# Tuning a nanobody against a bacterial MaoC family dehydratase

Target, a bacterial MaoC family dehydratase: MGQSGLDYVKVGEVFKFSKTVGEADVTLFAGLTGDFSDTHINEQYMQEKSSLGTRIAHGALLVGYMSTVSTHSIAHIIHREGLSDFPVSGGYDRIRFLRPTFLGDTVTVSYEVTEVDREAGRSYAKQEVVNQRGELLAVGTHVMRWAGKLHTTGAA

Starting nanobody, numbered sequentially along its chain: EVQLVESGGGLVQAGGSLRLSCAASGFTFSDTRMDWYRQAPGKQRVVVASITSTGPPPYSNSVKGRFTISRDNAKNTVYLQMNSLKPEDTAVYYCAAEEVDWDEAKLIKYWGQGTQVTVSS

A model of the two together, with the target as the first chain:
């Protein structure tokens, strides 16, 4: 009998990831996603037309970093022998972007497990993104689903 | 109803110390970011220290090494220990709480009434 990977997920565990958001991060994200809004790529536009005075990173880039931390949160589990299931991101219940992220900011993303629902096969985590001044940039609730493996023969 | 009540201000000579307290109610304190701001006469209100559930981020350069923020979740209270006070630290000090407004996608700032700190030379 395989053991659920959810059995290794513990309420109160915290995982973190940090990096500085640079020109390359914003440019590559724009190129990958097609989001070339002047807000992110046109410094003169932002200086002349916005109260922010300079370009800002895509809010969705931060969700990418949230995804990174969610992967870290199960890294100690997924290579165990005999697991009956595997983790799949179930999405985010809510995400909000609360302050701009400027190029040159160092962001820290946290992932704190807040609930394990064994009946539903899910865990929930609070995620926060803060900058180097401790200012909250983004928040969300991540849902991790633990799905059964496909085409398991009836050996058990 | 959210309430923030500061105490501990007063008159102190340069080089002295004060400890400010802020008693909070009306929200889940242990998860809420708390800030201390100050407003000197004729100036804008500026942050001097912040603390989240995981501890304080770096302090501003003007108070680094002299001020320490802390919290007591059992008493729903945040503190600001101010050491080596200087006349330029003279200001009204405000406690603030920052909550997420999920519906409006913004931050809501709640403020205390402020406590006067006066540092004489």
């Amino acid at each position: 009998m395989g053991q659920s990977g959810l059995d290794y997920v513990k309420v109160g565990e915290v995982f973190k990831f940090s990096k500085t958001v640079g020109e390359a991060d914003v440019t590559l994200f724009a190129g990958l996603t097609g989001d070339f809004s002047d807000t992110h790529i046109n410094e003169q536009y932002m200086q002349e037309k916005s109260s922010l005075g300079t370009r800002i990173a895509h809010g969705a880039l931060l969700v990418g970093y949230m995804s990174t931390v969610s992967t870290h949160s199960i890294a100690h589990i997924i290579h165990r022998e005999g697991l009956s299931d595997f983790p799949v991101s179930g999405g985010y219940d809510r995400i909000r972007f609360l302050r701009p992220t400027f190029l040159g900011d160092t962001v820290t993303v946290s992932y704190e497990v807040t609930e394990v629902d064994r009946e539903a096969g899910r865990s929930y985590a609070k995620q926060e993104v803060v900058n180097q001044r401790g200012e909250l940039l983004a928040v969300g609730t991540h849902v991790m689903r633990w799905a059964g493996k496909l085409h398991t023969t009836g050996a058990a | 109803e959210v309430q923030l009540v500061e105490s501990g201000g007063g008159l102190v000579q340069a080089g002295g110390s004060l400890r400010l307290s802020c008693a909070a109610s009306g929200f889940t304190f242990s998860d809420t970011r708390m800030d201390w701001y100050r407003q000197a006469p004729g100036k804008q209100r500026v942050v001097v220290a912040s603390i989240t559930s995981t501890g304080p981020p770096p302090y501003s350069n003007s108070v680094k090494g002299r001020f320490t923020i802390s919290r007591d979740n059992a008493k729903n209270t945040v503190y600001l220990q101010m050491n080596s006070l200087k006349p330029e630290d003279t200001a009204v000090y405000y406690c603030a709480a920052e909550e997420v407004d999920w519906d409006e996608a913004k931050l809501i700032k709640y403020w205390g009434q402020g406590t006067q700190v006066t540092v004489s030379s």

All structures here are computed, so every effect on binding is a prediction and not a measurement.

## CDR2 and CDR1

Problem: Choose one label for T54S/P58Y: beneficial, detrimental, or neutral.

Solution: Beneficial, by a large predicted margin. The starting nanobody has no reliable placement on the target, whereas this variant does. In CDR2, S54 rests against target V14 and hydrogen-bonds to target S110, both in strands, while Y58 lies against target loop residue R133. A smaller hydroxyl side chain may fit the strands better, and tyrosine offers a broad face to arginine, but their contributions cannot be separated. Both mutations carry forward.

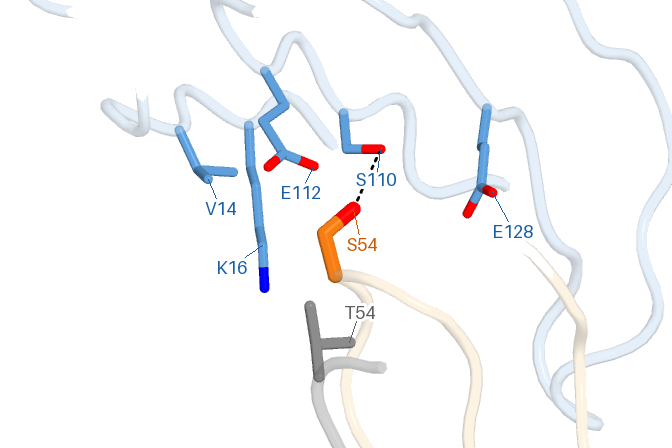
T54S near target V14, S110 and E112, with the old side chain gray, the new one orange and target residues blue. These views use one predicted model apiece and draw its polar contacts as dashes; the text follows the consensus of the predictions, so the two can differ.

Problem: Identify the impact of R33E on predicted binding strength.

Solution: Predicted binding strength falls sharply. In CDR1, R33 hydrogen-bonds to the backbone of target G134 but sits near the like charge of target R99. Reversing the charge looks attractive, yet the variant has no dependable bound position. Glutamate cannot donate a hydrogen bond as arginine does, which may contribute.

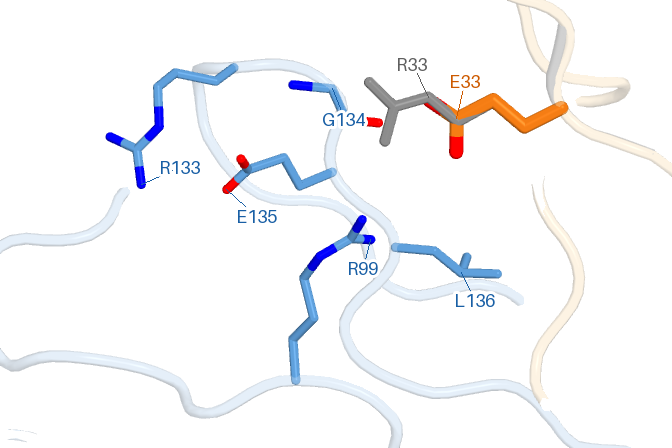
R33E laid onto the earlier design's pose, beside target R99 and G134.

Problem: Is D31Y/S53Y something I'd regret ordering, binding-wise?

Solution: Probably; binding is predicted to get worse. Binder D31 forms a salt bridge with target K126, and binder S53 hydrogen-bonds to target K126 and E128. Afterward, Y31 only grazes this patch and Y53 leans on target E112. These charged strand residues seem to prefer short polar partners to bulky rings.

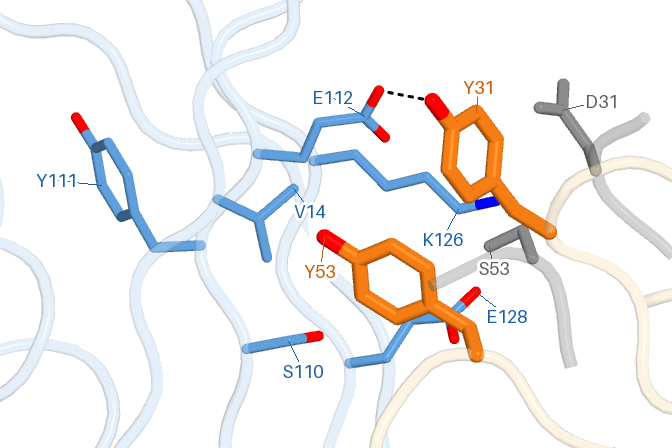
D31Y/S53Y with target E112, K126 and E128.

Problem: Is R33Y/Y58W/A105V beneficial, detrimental, or neutral?

Solution: Strongly detrimental in the prediction. The mutations replace the binder's partners for target G134 and R133, along with a CDR3 alanine that skims target R96, F97 and L98. No convincing complex forms, so there are no new contacts to show which larger side chain is responsible.

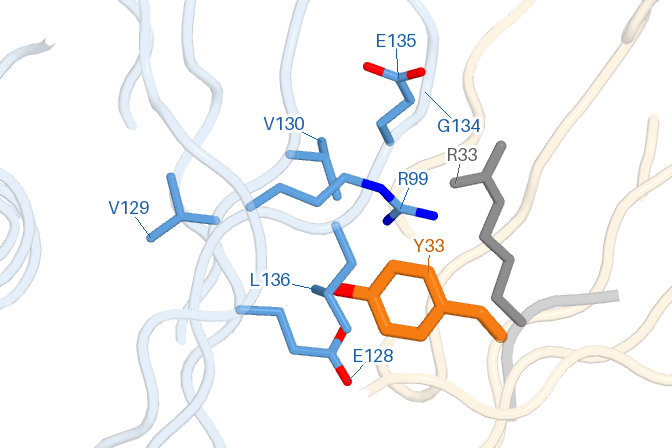
R33Y with target R99, G134 and L136.

Problem: What does T52Y do to binding strength?

Solution: Computed binding strength drops greatly. T52 in CDR2 makes only light contact with target E128, yet with tyrosine there the nanobody cannot be placed reliably. The ring may simply not fit: light contact need not mean spare room.

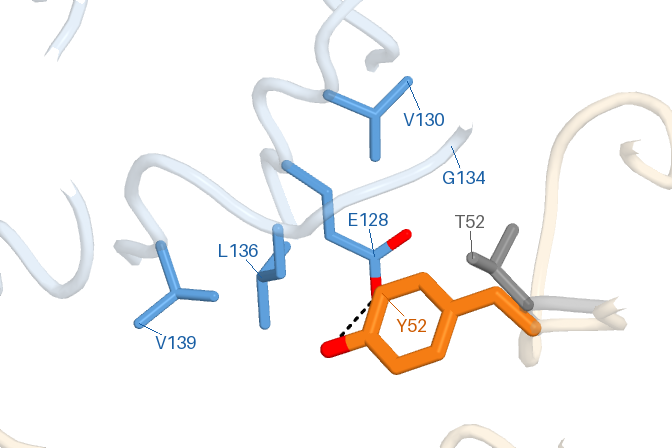
T52Y among target E128, V130 and G134.

Problem: Would I regret ordering S54K/D103Y?

Solution: Probably; modelled binding weakens. Binder K54 gains a salt bridge with target E112 but gives up serine's contacts with target V14 and S110, and neighboring binder S53 loses its hydrogen bond to target K126. Binder position 103 has no lasting contact before or after. The long lysine may disturb a close polar fit, although this pair does not isolate it.

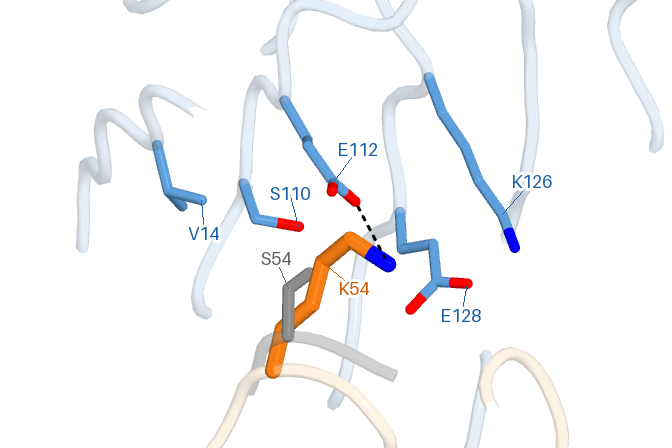
S54K with target V14, S110, E112 and K126.

Problem: Choose a label for R33K: beneficial, detrimental, or neutral.

Solution: Beneficial, with a large predicted gain. Binder K33 only brushes target G134, E135 and L136. Arginine's hydrogen bond to G134 is gone, but so is its close approach to the positive target R99. Meanwhile, binder S53 gains packing against target K126, a hydrogen bond to target E112 and a backbone hydrogen bond with target E128. The smaller cation plausibly eases repulsion and lets CDR2 settle. R33K joins the best design so far.

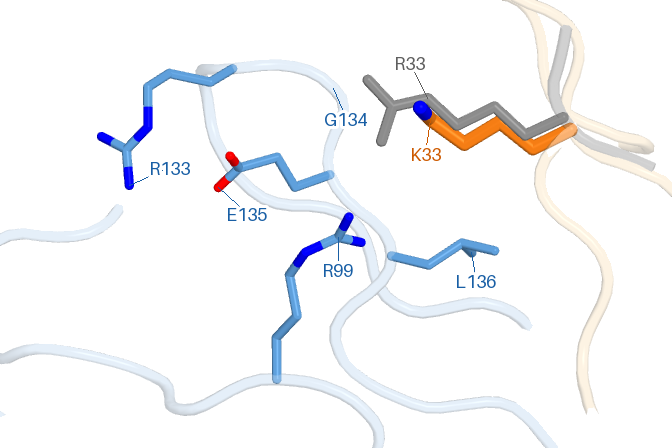
R33K beside target R99, G134, E135 and L136.

## CDR3 and the neighboring loops

Problem: Identify the impact of L107A on binding strength.

Solution: Binding strength is predicted to decrease. L107 in CDR3 nestles against target L98 and R99, which alanine hardly reaches. Binder K33 gains a hydrogen bond to the target G134 backbone and binder P56 meets target K16, but binder S53 loses its backbone hydrogen bond with target E128. The gains apparently cannot replace leucine's nonpolar bulk.

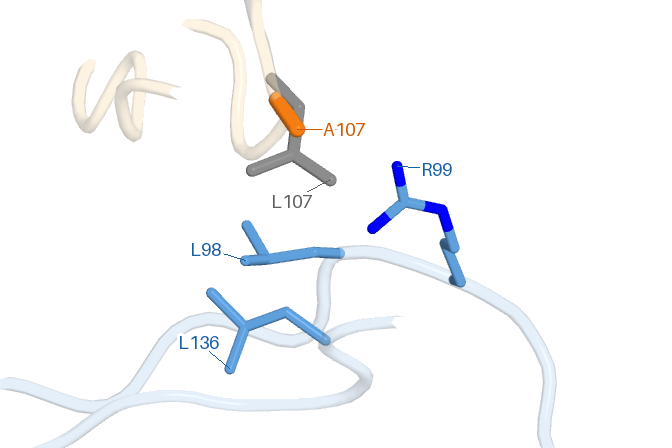
L107A facing target L98, R99 and L136.

Problem: Is K33R/S54K/A105D an order I'd regret?

Solution: Probably; predicted binding is much worse, with no trustworthy bound arrangement. The variant undoes R33K, replaces a serine that fits against target V14, S110, E112 and E128, and adds a charge where alanine skimmed target R96, F97 and L98. Arginine at binder position 33 already ranks well below lysine, so it likely contributes.

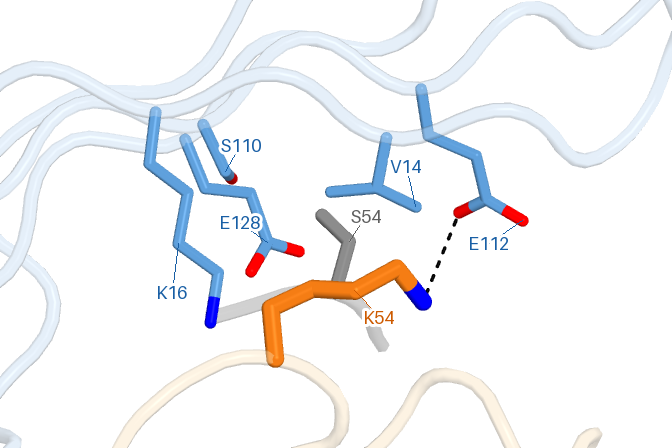
S54K near target V14, K16, S110, E112 and E128.

Problem: Which label suits G55A/Y58R/A105Y: beneficial, detrimental, or neutral?

Solution: Detrimental, and the predicted loss is large. Binder Y58 lies along target Q132, R133 and G134, whereas R58 brings a like charge up against R133. The nanobody shifts: its residue 55 leaves the edge of target K16, S110 and E128 for R133, and its Y105 presses on target R96. Binder T52 and S53 lose hydrogen bonds to target E128 and E112, respectively, and binder K33 approaches target R99. Repulsion and added bulk may both drive the move.

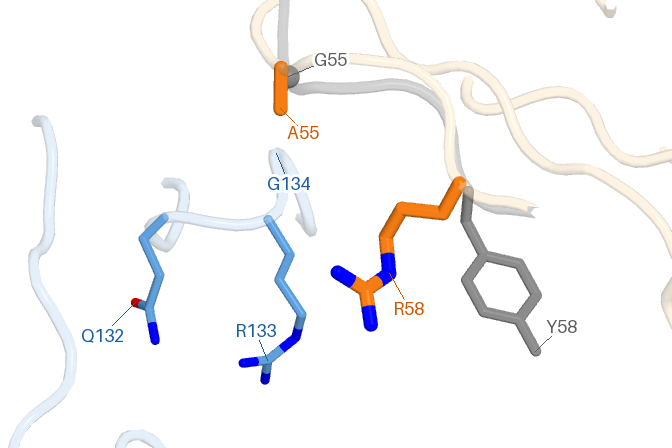
Y58R and G55A near target Q132, R133 and G134, with the old binder laid onto the new pose.

Problem: How does S30Y/L107M affect binding strength?

Solution: Expected binding strength decreases. Binder position 30 only grazes target K126 with either side chain. Binder M107 keeps target L98 but trades R99 for L136. Binder S53 also loses contacts with target E112 and K126 as hydrogen bonds rearrange around E128. Branched leucine may fit better than flexible methionine, but the contacts do not settle the cause.

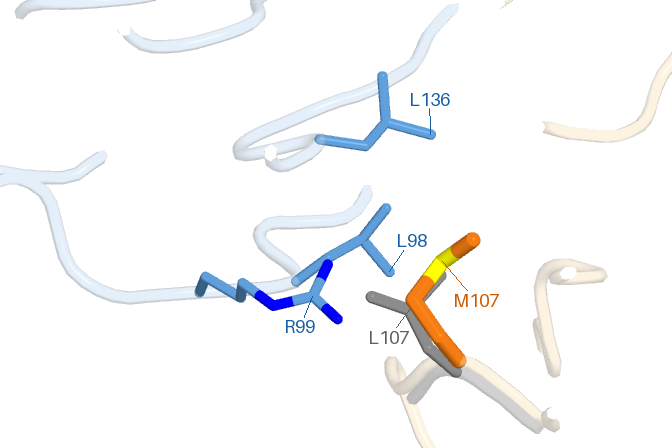
L107M with target L98, R99 and L136.

Problem: Binding-wise, would I regret S54K/W102Y?

Solution: Probably; computed binding gets far worse. Binder Y102 preserves tryptophan's packing against target R94, R96 and V139 and its backbone hydrogen bond with R96. Binder K54 again pairs with target E112, at the cost of serine's hydrogen bonds. The binder's D31 salt bridge and its S53 contacts with target E112 and K126 disappear, and binder K109 nears the like charge of target R99. Suspicion falls on K54, though it is never tested alone.

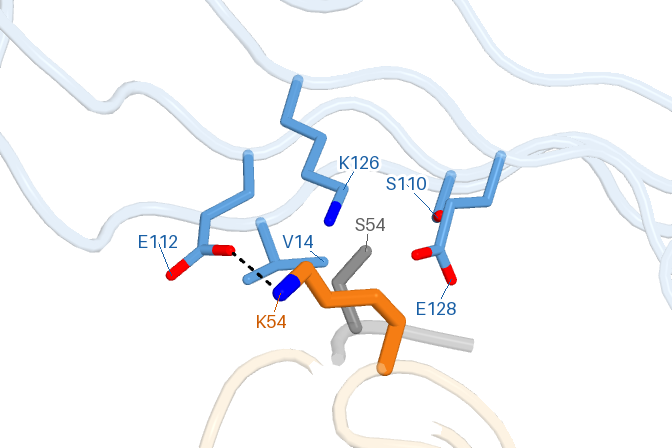
S54K among target S110, E112, K126 and E128.

Problem: Choose one label for P56I/P57I/W102L: beneficial, detrimental, or neutral.

Solution: Beneficial, according to the prediction. Where binder P56 meets only target T108, I56 also reaches S110 and V130. Binder position 57 has no persistent contact either way. Binder L102 covers less of the target than tryptophan but makes backbone hydrogen bonds with target R94 as well as R96. Binder K33 now bonds to the target G134 backbone, binder S53 to target E128 and binder S54 to target E112, while some earlier serine contacts lapse. Broader strand packing and better backbone pairing could each help. All three mutations carry forward.

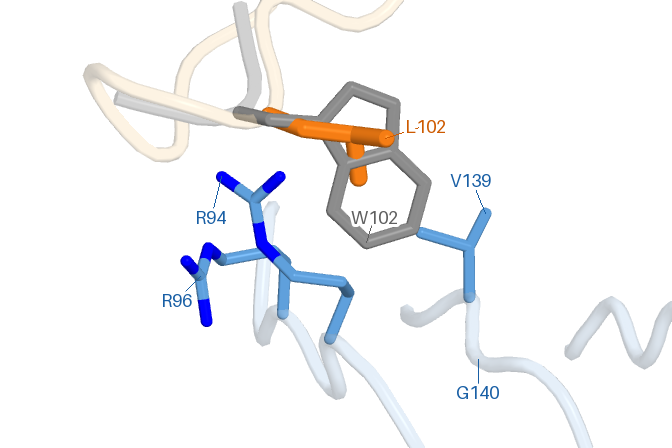
W102L with target R94, R96 and V139.

Problem: Identify the impact of D31S/E98A/L107Y on binding strength.

Solution: Modelled binding strength decreases steeply. The binder loses the salt bridges from its D31 to target K126 and from its E98 to target R99. Binder Y107 leaves target L98, lying against R99 and L136 and hydrogen-bonding to the L136 backbone. That gain seems too small to offset the missing charge pairs.

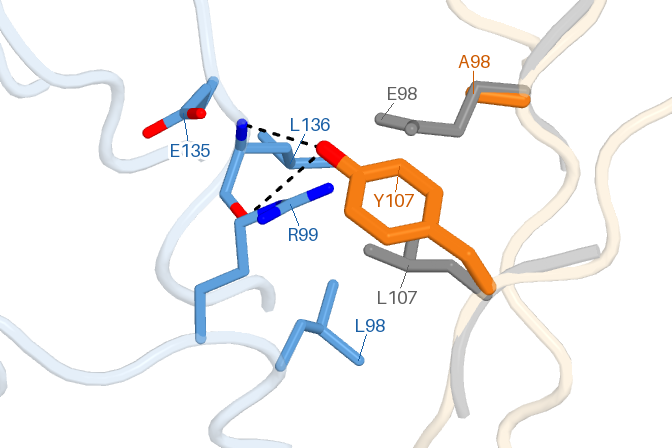
L107Y and E98A beside target L98, R99 and L136.

Problem: Is K33L/L102R/K106Y something I'd regret ordering?

Solution: Probably; binding is predicted to be much worse, and the nanobody finds no reliable placement. Leucine at binder position 33 cannot make lysine's hydrogen bond to target G134, and binder R102 would bring positive charge toward target R94 and R96. Binder K106 had only slight contact with target L98. The first two mutations are plausible causes, but neither is isolated.

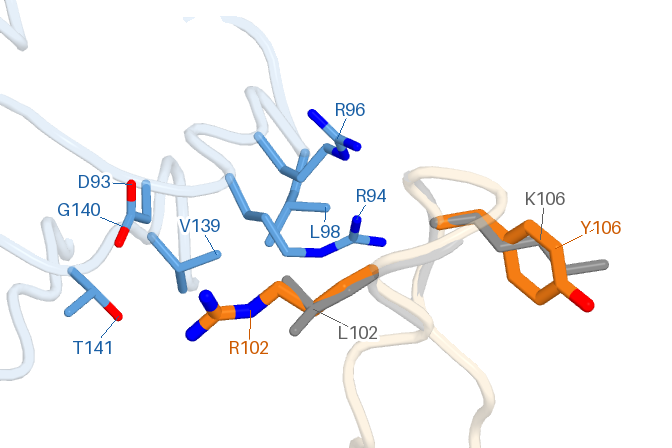
L102R and K106Y near target R94, R96 and L98.

## The whole interface

The best design overall carries R33K/T54S/P56I/P57I/P58Y/W102L and is predicted to bind far better than the start.

Its sequence: EVQLVESGGGLVQAGGSLRLSCAASGFTFSDTKMDWYRQAPGKQRVVVASITSSGIIYYSNSVKGRFTISRDNAKNTVYLQMNSLKPEDTAVYYCAAEEVDLDEAKLIKYWGQGTQVTVSS

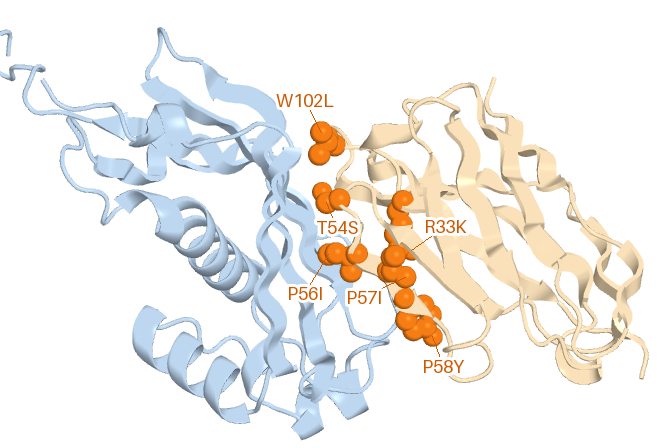
The final complex, with the target pale blue, the binder pale orange and side chains that differ from the start as orange spheres.

Against the target's strands, the predictions favor small residues in CDR2. Binder T52, S53 and S54 hydrogen-bond within the patch formed by target E112, K126 and E128, and the backbone of binder G55 bonds to target K16. Beside them, a branched nonpolar I56 covers target T108, S110 and V130, and an aromatic Y58 lies along target Q132 to G134. Lysine is the best residue tried at binder position 33.

The predictions also favor acidic partners for the target's positive charges: binder D31, E98 and D103 pair with target K126, R99 and R94, respectively, in the final model. CDR3 adds modest nonpolar side chains, with V100 on target L98 and V139, A105 on target R96, and L107 on target L98 and R99, while its L102 makes backbone hydrogen bonds with target R94 and R96.

They argue against large side chains at binder positions 52 to 54, shrinking L107, removing the salt bridges, and placing arginine opposite the target's arginines, although several of these warnings rest on combined mutations. A new salt bridge or hydrogen bond is best judged together with the contacts it displaces.